# Antibody Fv variants against a DUF2188 domain-containing protein

The target is a DUF2188 domain-containing protein from unclassified Bacteroidota.

Target sequence: MSMRKFYTKKRGKSLASLAQQVEVAKFHVISGDSNWRVVSEGNVKAIKAFSTMEQAVTFAKVIAEKRTGEVVVHEDSGQIKDRITFTVAH

Starting Fv, numbered sequentially along each chain (H: marks heavy-chain residues, L: light-chain residues, and target residues carry no prefix): VH: EVQLVESGGGLVQPGGSLRLSCAASGFTIRDTYIHWVRQAPGKGLEWVASILPHISLTYYADSVKGRFTISADTSKNTAYLQMNSLRAEDTAVYYCARDGFDEDESNGGMAYWGQGTLVTVSS VL: DIQMTQSPSSLSASVGDRVTITCRASQSNIDAVAWYQQKPGKAPKLLIYSATSLQSGVPSRFSGSRSGTDFTLTISSLQPEDFATYYCQQGQKAPLTFGQGTKVEIK

Predicted complex (target, then binder):
């Protein structure tokens, strides 16, 4: 029995399985009472709070870029205002 | 005074549906995580679902994905748990809970709990 | 997923005893660990959050500590009202997970 034959079929499934396990990191920028928060998907706890939206977006971009992720900026209503995706770290 | 009051529990047959409500007062649910946690008779605590209503960000336990839906109506300051395709193992007291906060950040501890509502799934 | 392995499952102790309950996280860098007390027929009550912070209104005989992935709840001098079941919980990453619980019985 060749490991190559089973590996090829298993490799195809393993690659699809591995791709499903590697999720794009998403960071949400949302307003609070008197601040702006960065919330990472998968973490219930807020990452950090900032006094302005600009500060929060700048912070979120730094961590999303490092993780090849995405920043989703929300209006006060909760609707998406902007979406910034990082595909390759430079 | 922060309060959470669950309602909507009852007896239902397997395959049936129920909608639980978590009415909040003393705070607005928009900017907080609201959790559903259940406890089967004589058993431990099991997290079921969470929502951050402001952006409708939701999380589910694997045991309930595809069957339960957490939602919120901020105008009524109320969270909901729609439970479909109920099974005997879903029999439990269902609590809603809210996080405690440090400097406008969730500290990951559920500081406020309702009294619970009993859901019994039985033939 | 992060498992929280709690021990012991039960214990018996006398009033005045020092009681220690341990919870081990299956992953490192988990900071949002909470401890709850639950009495029969009641909702859980938060005792400790963020591993070591005492919740407002909780007696100072309760304390939390951590060493790496090991988290500990200590009751420095057990009182009759401390007869209850205790749970640890990580509240940082979904799925949120509880320990199996520790039933504390007073002799």
């Amino acid at each position: 029995m060749s490991m190559r034959k089973f590996y090829t079929k298993k490799r195809g499934k393993s690659l699809a399985s591995l791709a499903q396990q590697v999720e794009v990191a998403k960071f949400h920028v949302i307003s609070g009472d008197s601040n702006w928060r960065v919330v990472s998907e998968g973490n219930v706890k807020a990452i950090k709070a900032f006094s302005t939206m600009e500060q929060a977006v700048t912070f979120a971009k730094v961590i999303a870029e490092k993780r090849t992720g995405e920043v989703v900026v929300h209006e006060d209503s909760g609707q998406i205002k902007d979406r910034i995706t990082f595909t390759v770290a430079h | 005074e922060v309060q959470l009051v669950e309602s909507g529990g009852g007896l239902v047959q397997p395959g049936g549906s129920l909608r639980l409500s978590c009415a909040a007062s003393g705070f607005t649910i928009r900017d907080t995580y609201i959790h559903w946690v259940r406890q089967a008779p004589g058993k431990g605590l099991e997290w079921v679902a969470s929502i951050l209503p402001h952006i409708s960000l939701t999380y589910y336990a694997d045991s309930v994905k595809g069957r339960f839906t957490i939602s919120a109506d901020t105008s009524k300051n109320t969270a909901y748990l729609q439970m479909n395709s109920l099974r005997a193992e879903d029999t439990a007291v269902y609590y809603c809970a809210r996080d405690g906060f440090d400097e406008d950040e969730s500290n990951g501890g559920m500081a406020y709990w309702g009294q619970g509502t009993l859901v019994t799934v039985s033939s | 997923d992060i498992q929280m392995t709690q021990s012991p499952s039960s214990l018996s102790a006398s009033v005045g005893d020092r009681v220690t309950i341990t919870c081990r996280a299956s992953q490192s860098n988990i900071d949002a660990v909470a401890w709850y007390q639950q009495k029969p027929g009641k909702a859980p009550k938060l005792l400790i959050y963020s591993a070591t912070s005492l919740q407002s209104g909780v007696p100072s005989r309760f304390s939390g500590s951590r060493s790496g992935t090991d988290f500990t709840l200590t009751i420095s001098s057990l009182q009759p009202e401390d007869f209850a079941t205790y749970y640890c919980q990580q509240g940082q990453k979904a799925p949120l997970t509880f320990g199996q619980g520790t039933k504390v019985e007073i002799k």

Every structure and binding outcome here comes from computation rather than experiment.

## H:L52→V

H:L52, in CDR-H2, grazes I30. Our calculations indicate that valine disfavors complex formation relative to the starting design. No reliable pose emerges; leucine's extra reach may matter despite its light contact.

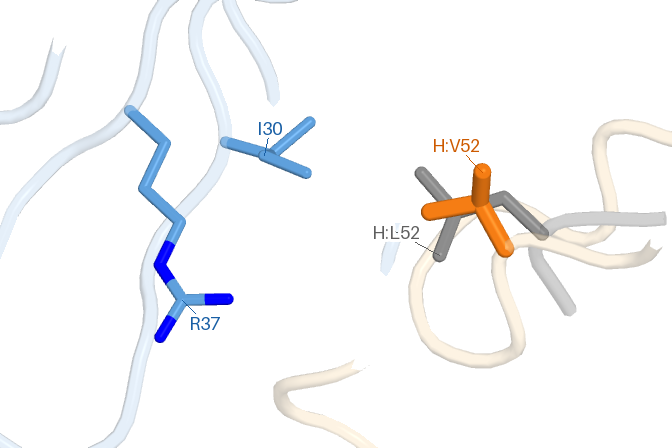
H:L52→V near I30 and R37, with the old side chain gray, the new one orange and target residues blue. Throughout, dashed lines are the polar contacts of just the one model drawn; the text counts only contacts that most of the models share.

## H:Y33→I/H:I55→R

H:Y33, in CDR-H1, rests on V44 and hydrogen-bonds to its backbone, while H:I55, in CDR-H2, packs against H28, I30 and H74. Together the changes strongly disfavor predicted binding, and the mutant cannot be placed confidently. Losing the ring or crowding a charge against I30 could each be responsible.

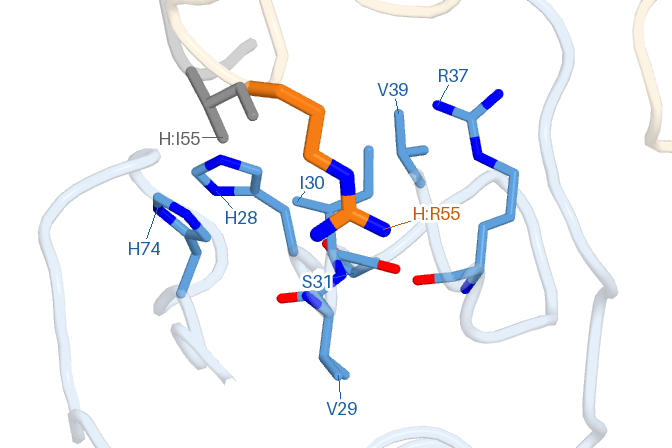
H:I55→R, laid onto the earlier pose, near H28, I30 and H74.

## H:L52→A

Alanine replaces the leucine that brushes I30. This leaves a much weaker predicted binder, with no dependable pose. Alanine fares worse than valine, suggesting that nonpolar bulk here supports the interface or the loop.

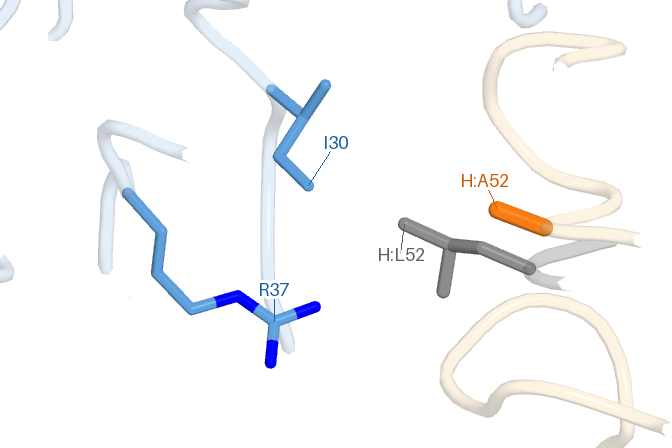
H:L52→A near I30 and R37.

## H:L52→P/H:D99→G

H:L52 lightly contacts I30, and H:D99, in CDR-H3, lightly contacts V44. The predicted binding outlook for this pair is strongly negative, and the pose is uncertain. Proline and glycine both alter backbone flexibility, but their effects cannot be separated.

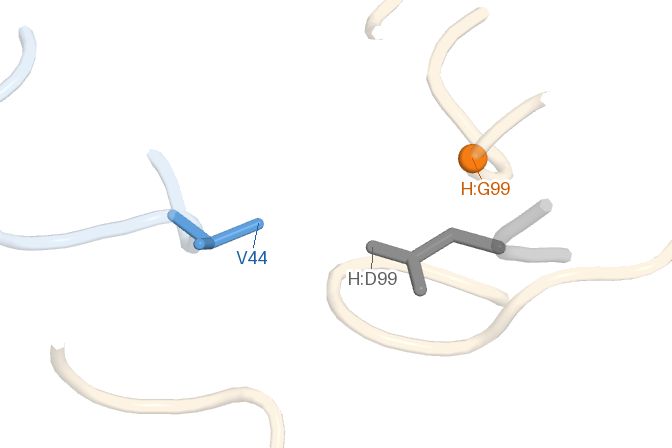
H:D99→G near V44.

## H:Y33→G

This change alone removes the side chain that packs on V44 and bonds to its backbone. Calculations indicate that it strongly disfavors complex formation. No credible pose results, probably because glycine leaves a gap where the ring sat.

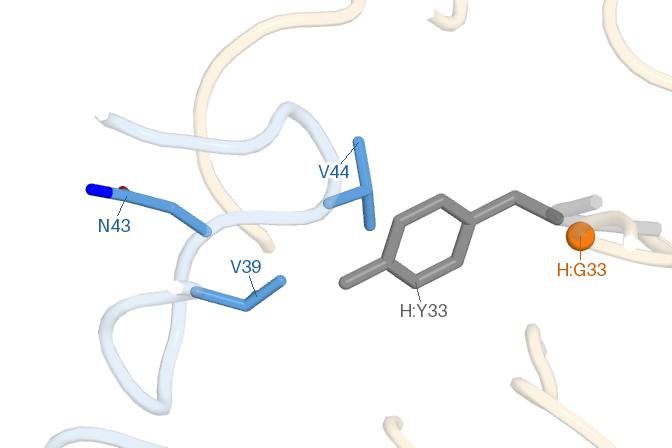
H:Y33→G near V39, N43 and V44.

## H:H54→I

H:H54, in CDR-H2, lies against D76 and hydrogen-bonds to its backbone. Isoleucine favors predicted binding, and the mutant becomes the current lead.

The new side chain packs on I30. H:R30 gains hydrogen bonds to the side chain and backbone of S31, and H:D31 settles against G32, while the H:R30–D76 salt bridge and the H:Y33 hydrogen bond to V44 disappear. Nonpolar packing on the I30 strand, with these adjustments, apparently outweighs the lost polar contacts.

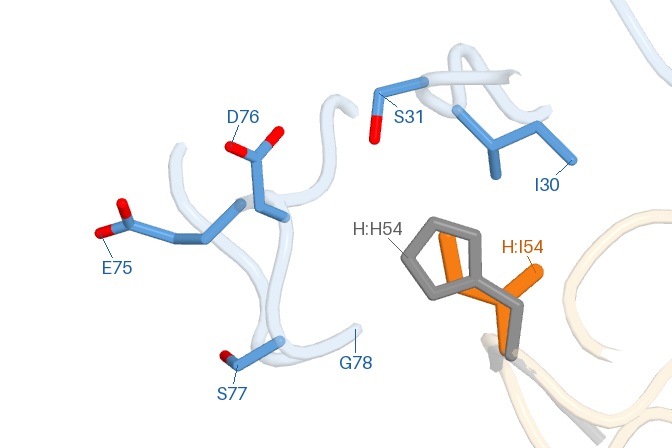
H:H54→I near I30, S31 and D76.

## H:I54→N

Asparagine replaces the isoleucine now resting on I30. It leaves a far weaker predicted binder than the current lead, without a trustworthy pose. The residues are similar in size, so a polar amide probably suits this surface poorly.

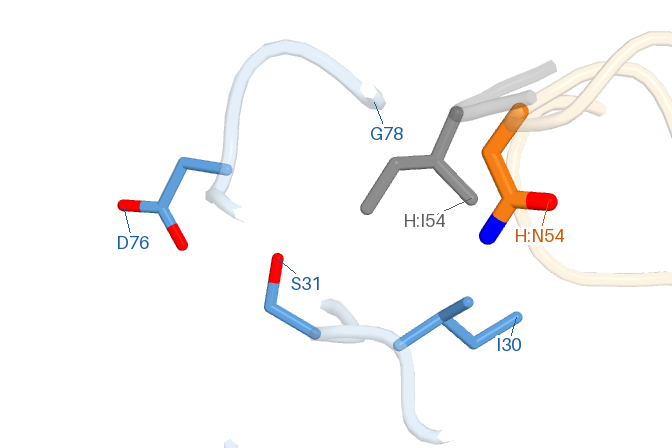
H:I54→N near I30, S31 and D76.

## H:D104→L

In the current lead, H:D104 of CDR-H3 only skims N35, R37 and A49. The predicted outlook for leucine is about neutral, and it is not carried forward. Leucine grazes A49, H:Y33 gains packing on V39, and H:D31 loses a hydrogen bond to the D33 backbone. Neither side chain seems engaged enough to matter much.

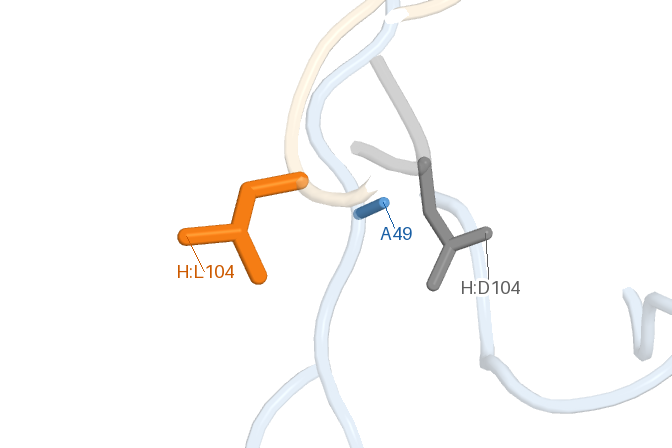
H:D104→L near A49, with the earlier binder laid onto the new pose.

## H:I55→N/L:A94→Q

H:I55 sits against H28, I30 and H74, and L:A94, in CDR-L3, shares a backbone-to-backbone hydrogen bond with G42. Our calculations indicate that the pair strongly disfavors complex formation, with no reliable pose. Either new amide could be responsible.

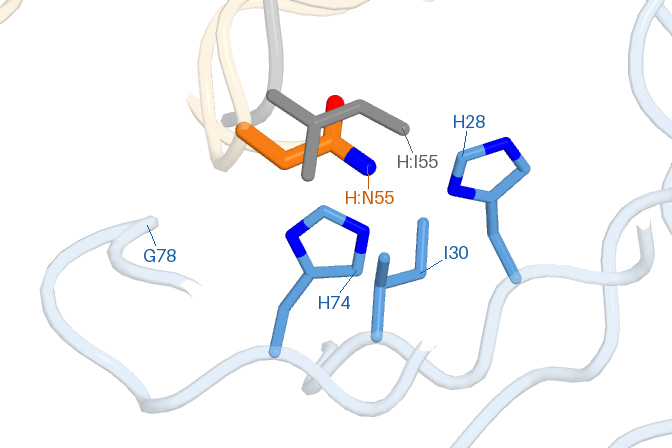
H:I55→N near H28, I30 and H74.

## H:I55→N

Here the residue contacting H28, I30 and H74 changes by itself. Asparagine strongly disfavors predicted binding and again gives no convincing pose. It suffices for a loss like the preceding one, probably because I30 and the flanking histidine rings prefer a nonpolar partner.

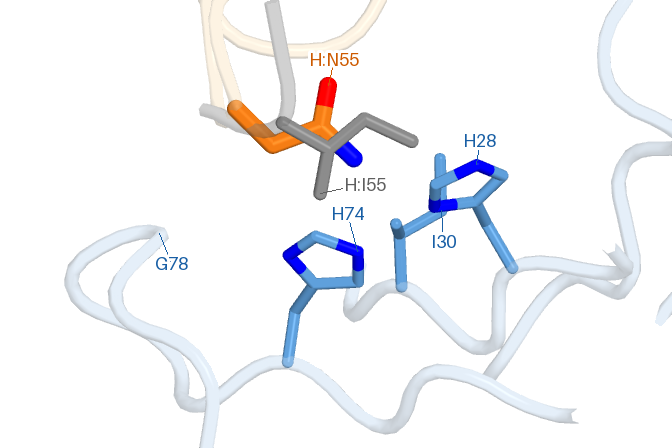
H:I55→N alone, near H28, I30, H74 and G78.

## H:L57→E

H:L57, in CDR-H2, packs against E41. Glutamate leaves a much weaker predicted binder whose placement is uncertain. Repulsion between neighboring carboxylates is a plausible cause, along with lost leucine packing.

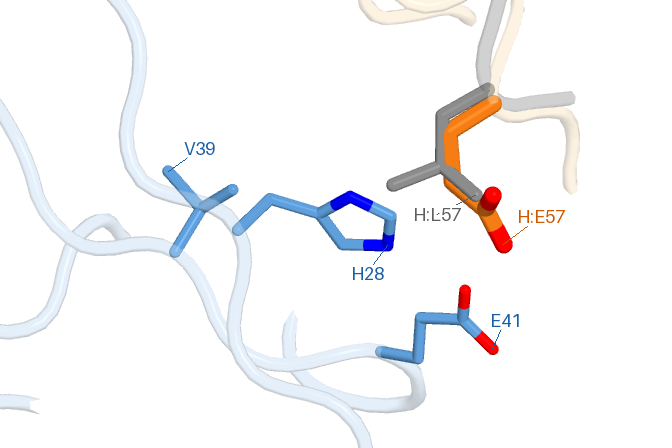
H:L57→E near H28, V39 and E41.

## H:R30→P/H:I55→L

H:R30, in CDR-H1, hydrogen-bonds to S31 and to the backbones of S31 and D76, while H:I55 covers H28, I30 and H74. The predicted outlook is strongly negative, and no pose is dependable. Proline cannot supply arginine's hydrogen bonds and leucine branches differently from isoleucine, so either may contribute.

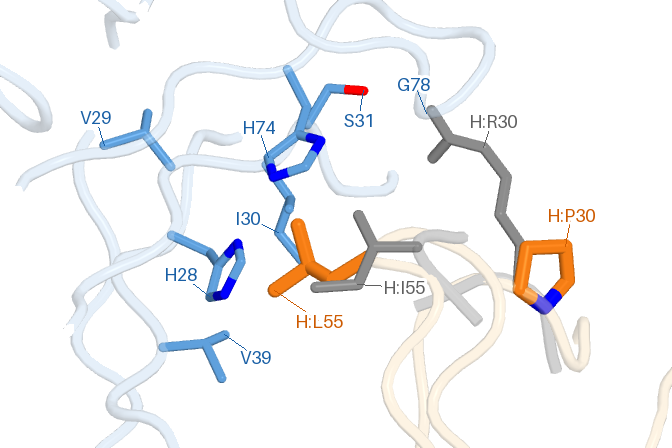
H:R30→P/H:I55→L, laid onto the earlier pose, near H28, I30, S31 and H74.

## L:A94→V

L:A94 meets G42 through a backbone hydrogen bond. Calculations indicate that valine favors complex formation, making this mutant the current lead. The bond persists, and valine also packs on G42. Because glycine has no side chain, its exposed backbone plausibly accommodates the extra methyl groups.

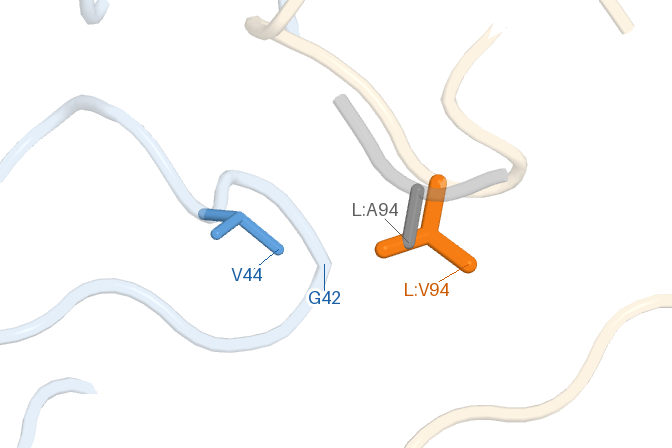
L:A94→V near G42 and V44, with the earlier binder laid onto the new pose.

## H:D104→N/H:S106→R

H:D104 has no persistent target contact in the current lead, whereas H:S106, also in CDR-H3, hydrogen-bonds to the K45 backbone and pairs backbone to backbone with I47. The changes strongly disfavor predicted binding. The pose shifts, asparagine grazes A49, and arginine only brushes K45 and I47. Since position 104 tolerated leucine, losing serine's bonds and adding a bulky cation near K45 is the likelier cause, though it is not isolated.

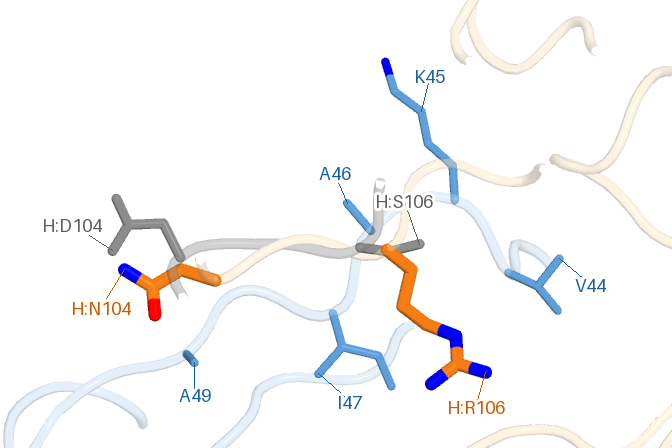
H:D104→N/H:S106→R near K45, I47 and A49.

## H:Y59→D

H:Y59, in CDR-H2, packs on G42 and V44 and hydrogen-bonds to the G42 backbone. Aspartate leaves a weaker predicted binder. It makes no lasting contact, the pose moves, and L:A32 loses its packing on K45. Aspartate is probably too short to reach this target loop.

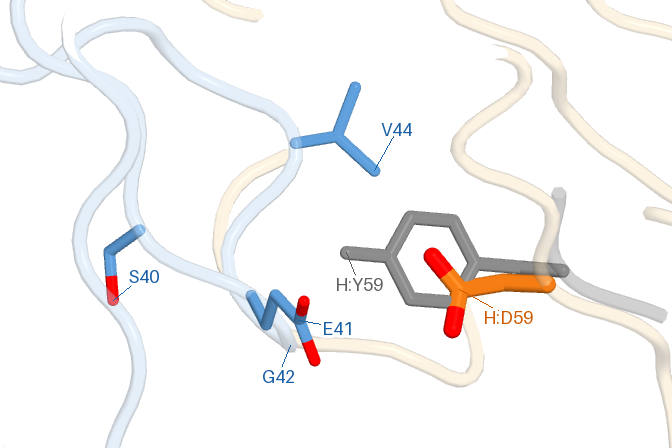
H:Y59→D near E41, G42 and V44.

## H:R30→H/H:Y33→F

H:R30 bonds to S31 and the D76 backbone, and H:Y33 now packs on V39, V44 and I47. The predicted outlook for the pair is strongly negative. In a shifted pose, histidine merely skims D76 and S77, and phenylalanine retains V39 and V44 but not I47. A new hydrogen bond from H:Y59 to the N43 backbone apparently cannot offset these losses, which neither change can be assigned alone.

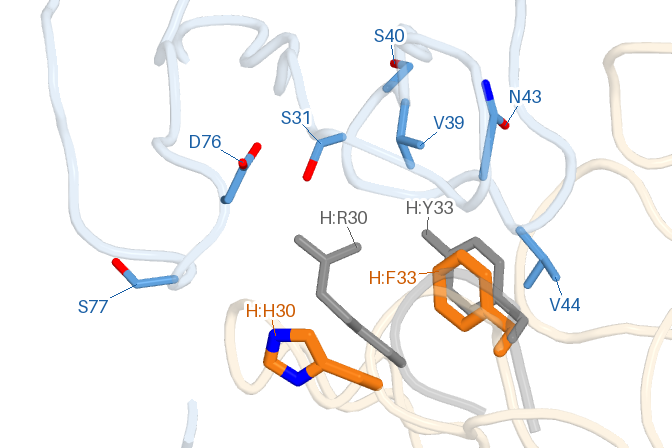
H:R30→H/H:Y33→F near S31, V39, V44 and D76.

## H:T32→I/H:F101→Y

H:T32, in CDR-H1, grazes R37, and H:F101, in CDR-H3, packs on A49. Our calculations indicate that the pair favors complex formation, and both changes enter the current lead.

Isoleucine still only grazes R37, and tyrosine brushes R37 and I47. H:D104 gains a hydrogen bond to N35, while H:D31 loses its bond to the D33 backbone and sits near that residue's like charge. These contacts do not clearly explain the gain, and neither change can be credited separately.

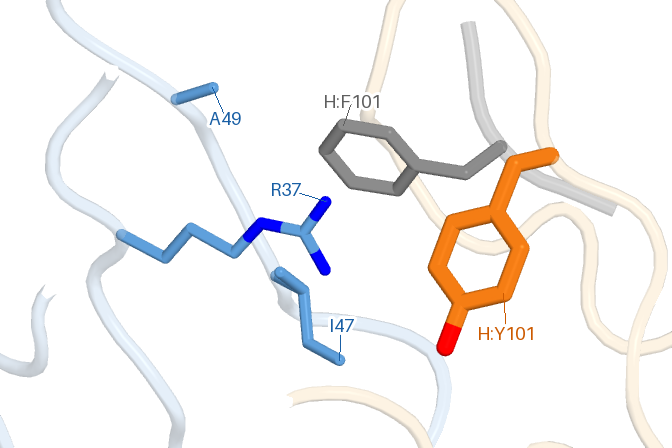
H:F101→Y near R37, I47 and A49.

## H:R30→L/H:I55→T

H:R30 hydrogen-bonds to S31 and the D76 backbone, and H:I55 packs on H28, I30 and H74. The changes strongly disfavor predicted binding, so the current lead stands. Leucine only grazes D76, and threonine keeps both histidines but loses I30. Although H:D31 gains packing on R37, the lost hydrogen bonds and nonpolar contact probably count for more, in unknown proportions.

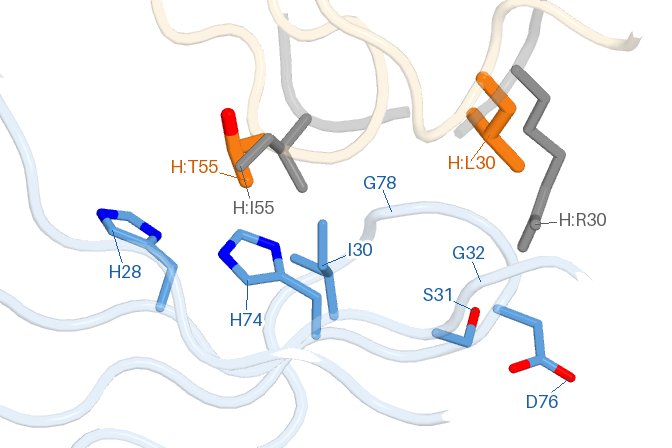
H:R30→L/H:I55→T near H28, I30, S31, H74 and D76.

## The final design

The best design carries H:T32→I/H:H54→I/H:F101→Y/L:A94→V. It is predicted to bind far better than the starting Fv, with moderate confidence in the modelled interface.

Final sequence: VH: EVQLVESGGGLVQPGGSLRLSCAASGFTIRDIYIHWVRQAPGKGLEWVASILPIISLTYYADSVKGRFTISADTSKNTAYLQMNSLRAEDTAVYYCARDGYDEDESNGGMAYWGQGTLVTVSS VL: DIQMTQSPSSLSASVGDRVTITCRASQSNIDAVAWYQQKPGKAPKLLIYSATSLQSGVPSRFSGSRSGTDFTLTISSLQPEDFATYYCQQGQKVPLTFGQGTKVEIK

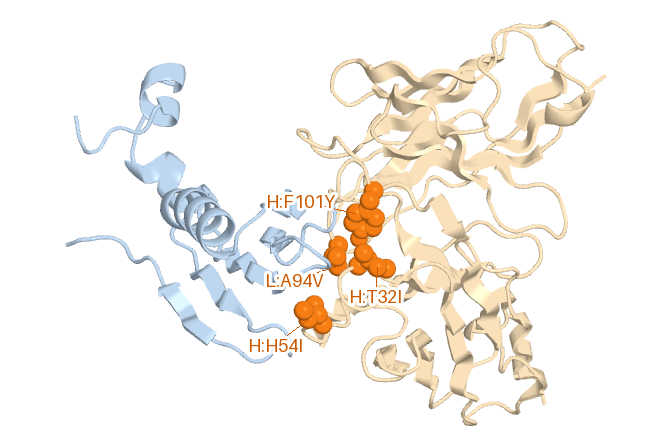
The final complex, with the target pale blue, the binder pale orange and side chains that differ from the start as orange spheres.

## What the target wants from a binder

The predictions favor nonpolar coverage of the strand surface around H28, I30, V39 and H74, supplied by isoleucines at H:54 and H:55 and leucine at H:52. They also favor tyrosine at H:33 over V39, V44 and I47. Along the E41–K45 loop, the preferred partners are leucine at H:57, tyrosine at H:59 and valine at L:94, supported by backbone hydrogen bonds from L:Q92 and L:V94 and packing from L:L96.

Polar contacts complete the modelled interface: H:R30 bonds to S31 and D76, while H:D31 and H:E105 form salt bridges with R37 and K48. H:R30 and H:S106 appear worth keeping, and H:I32 and H:Y101 worth adopting, although each was changed only alongside another residue. H:104 tolerates aspartate or leucine.

The predictions argue against shrinking H:33 or H:52, placing asparagine at H:54 or H:55, and introducing acidic side chains at H:57 or H:59 beside the E41 loop.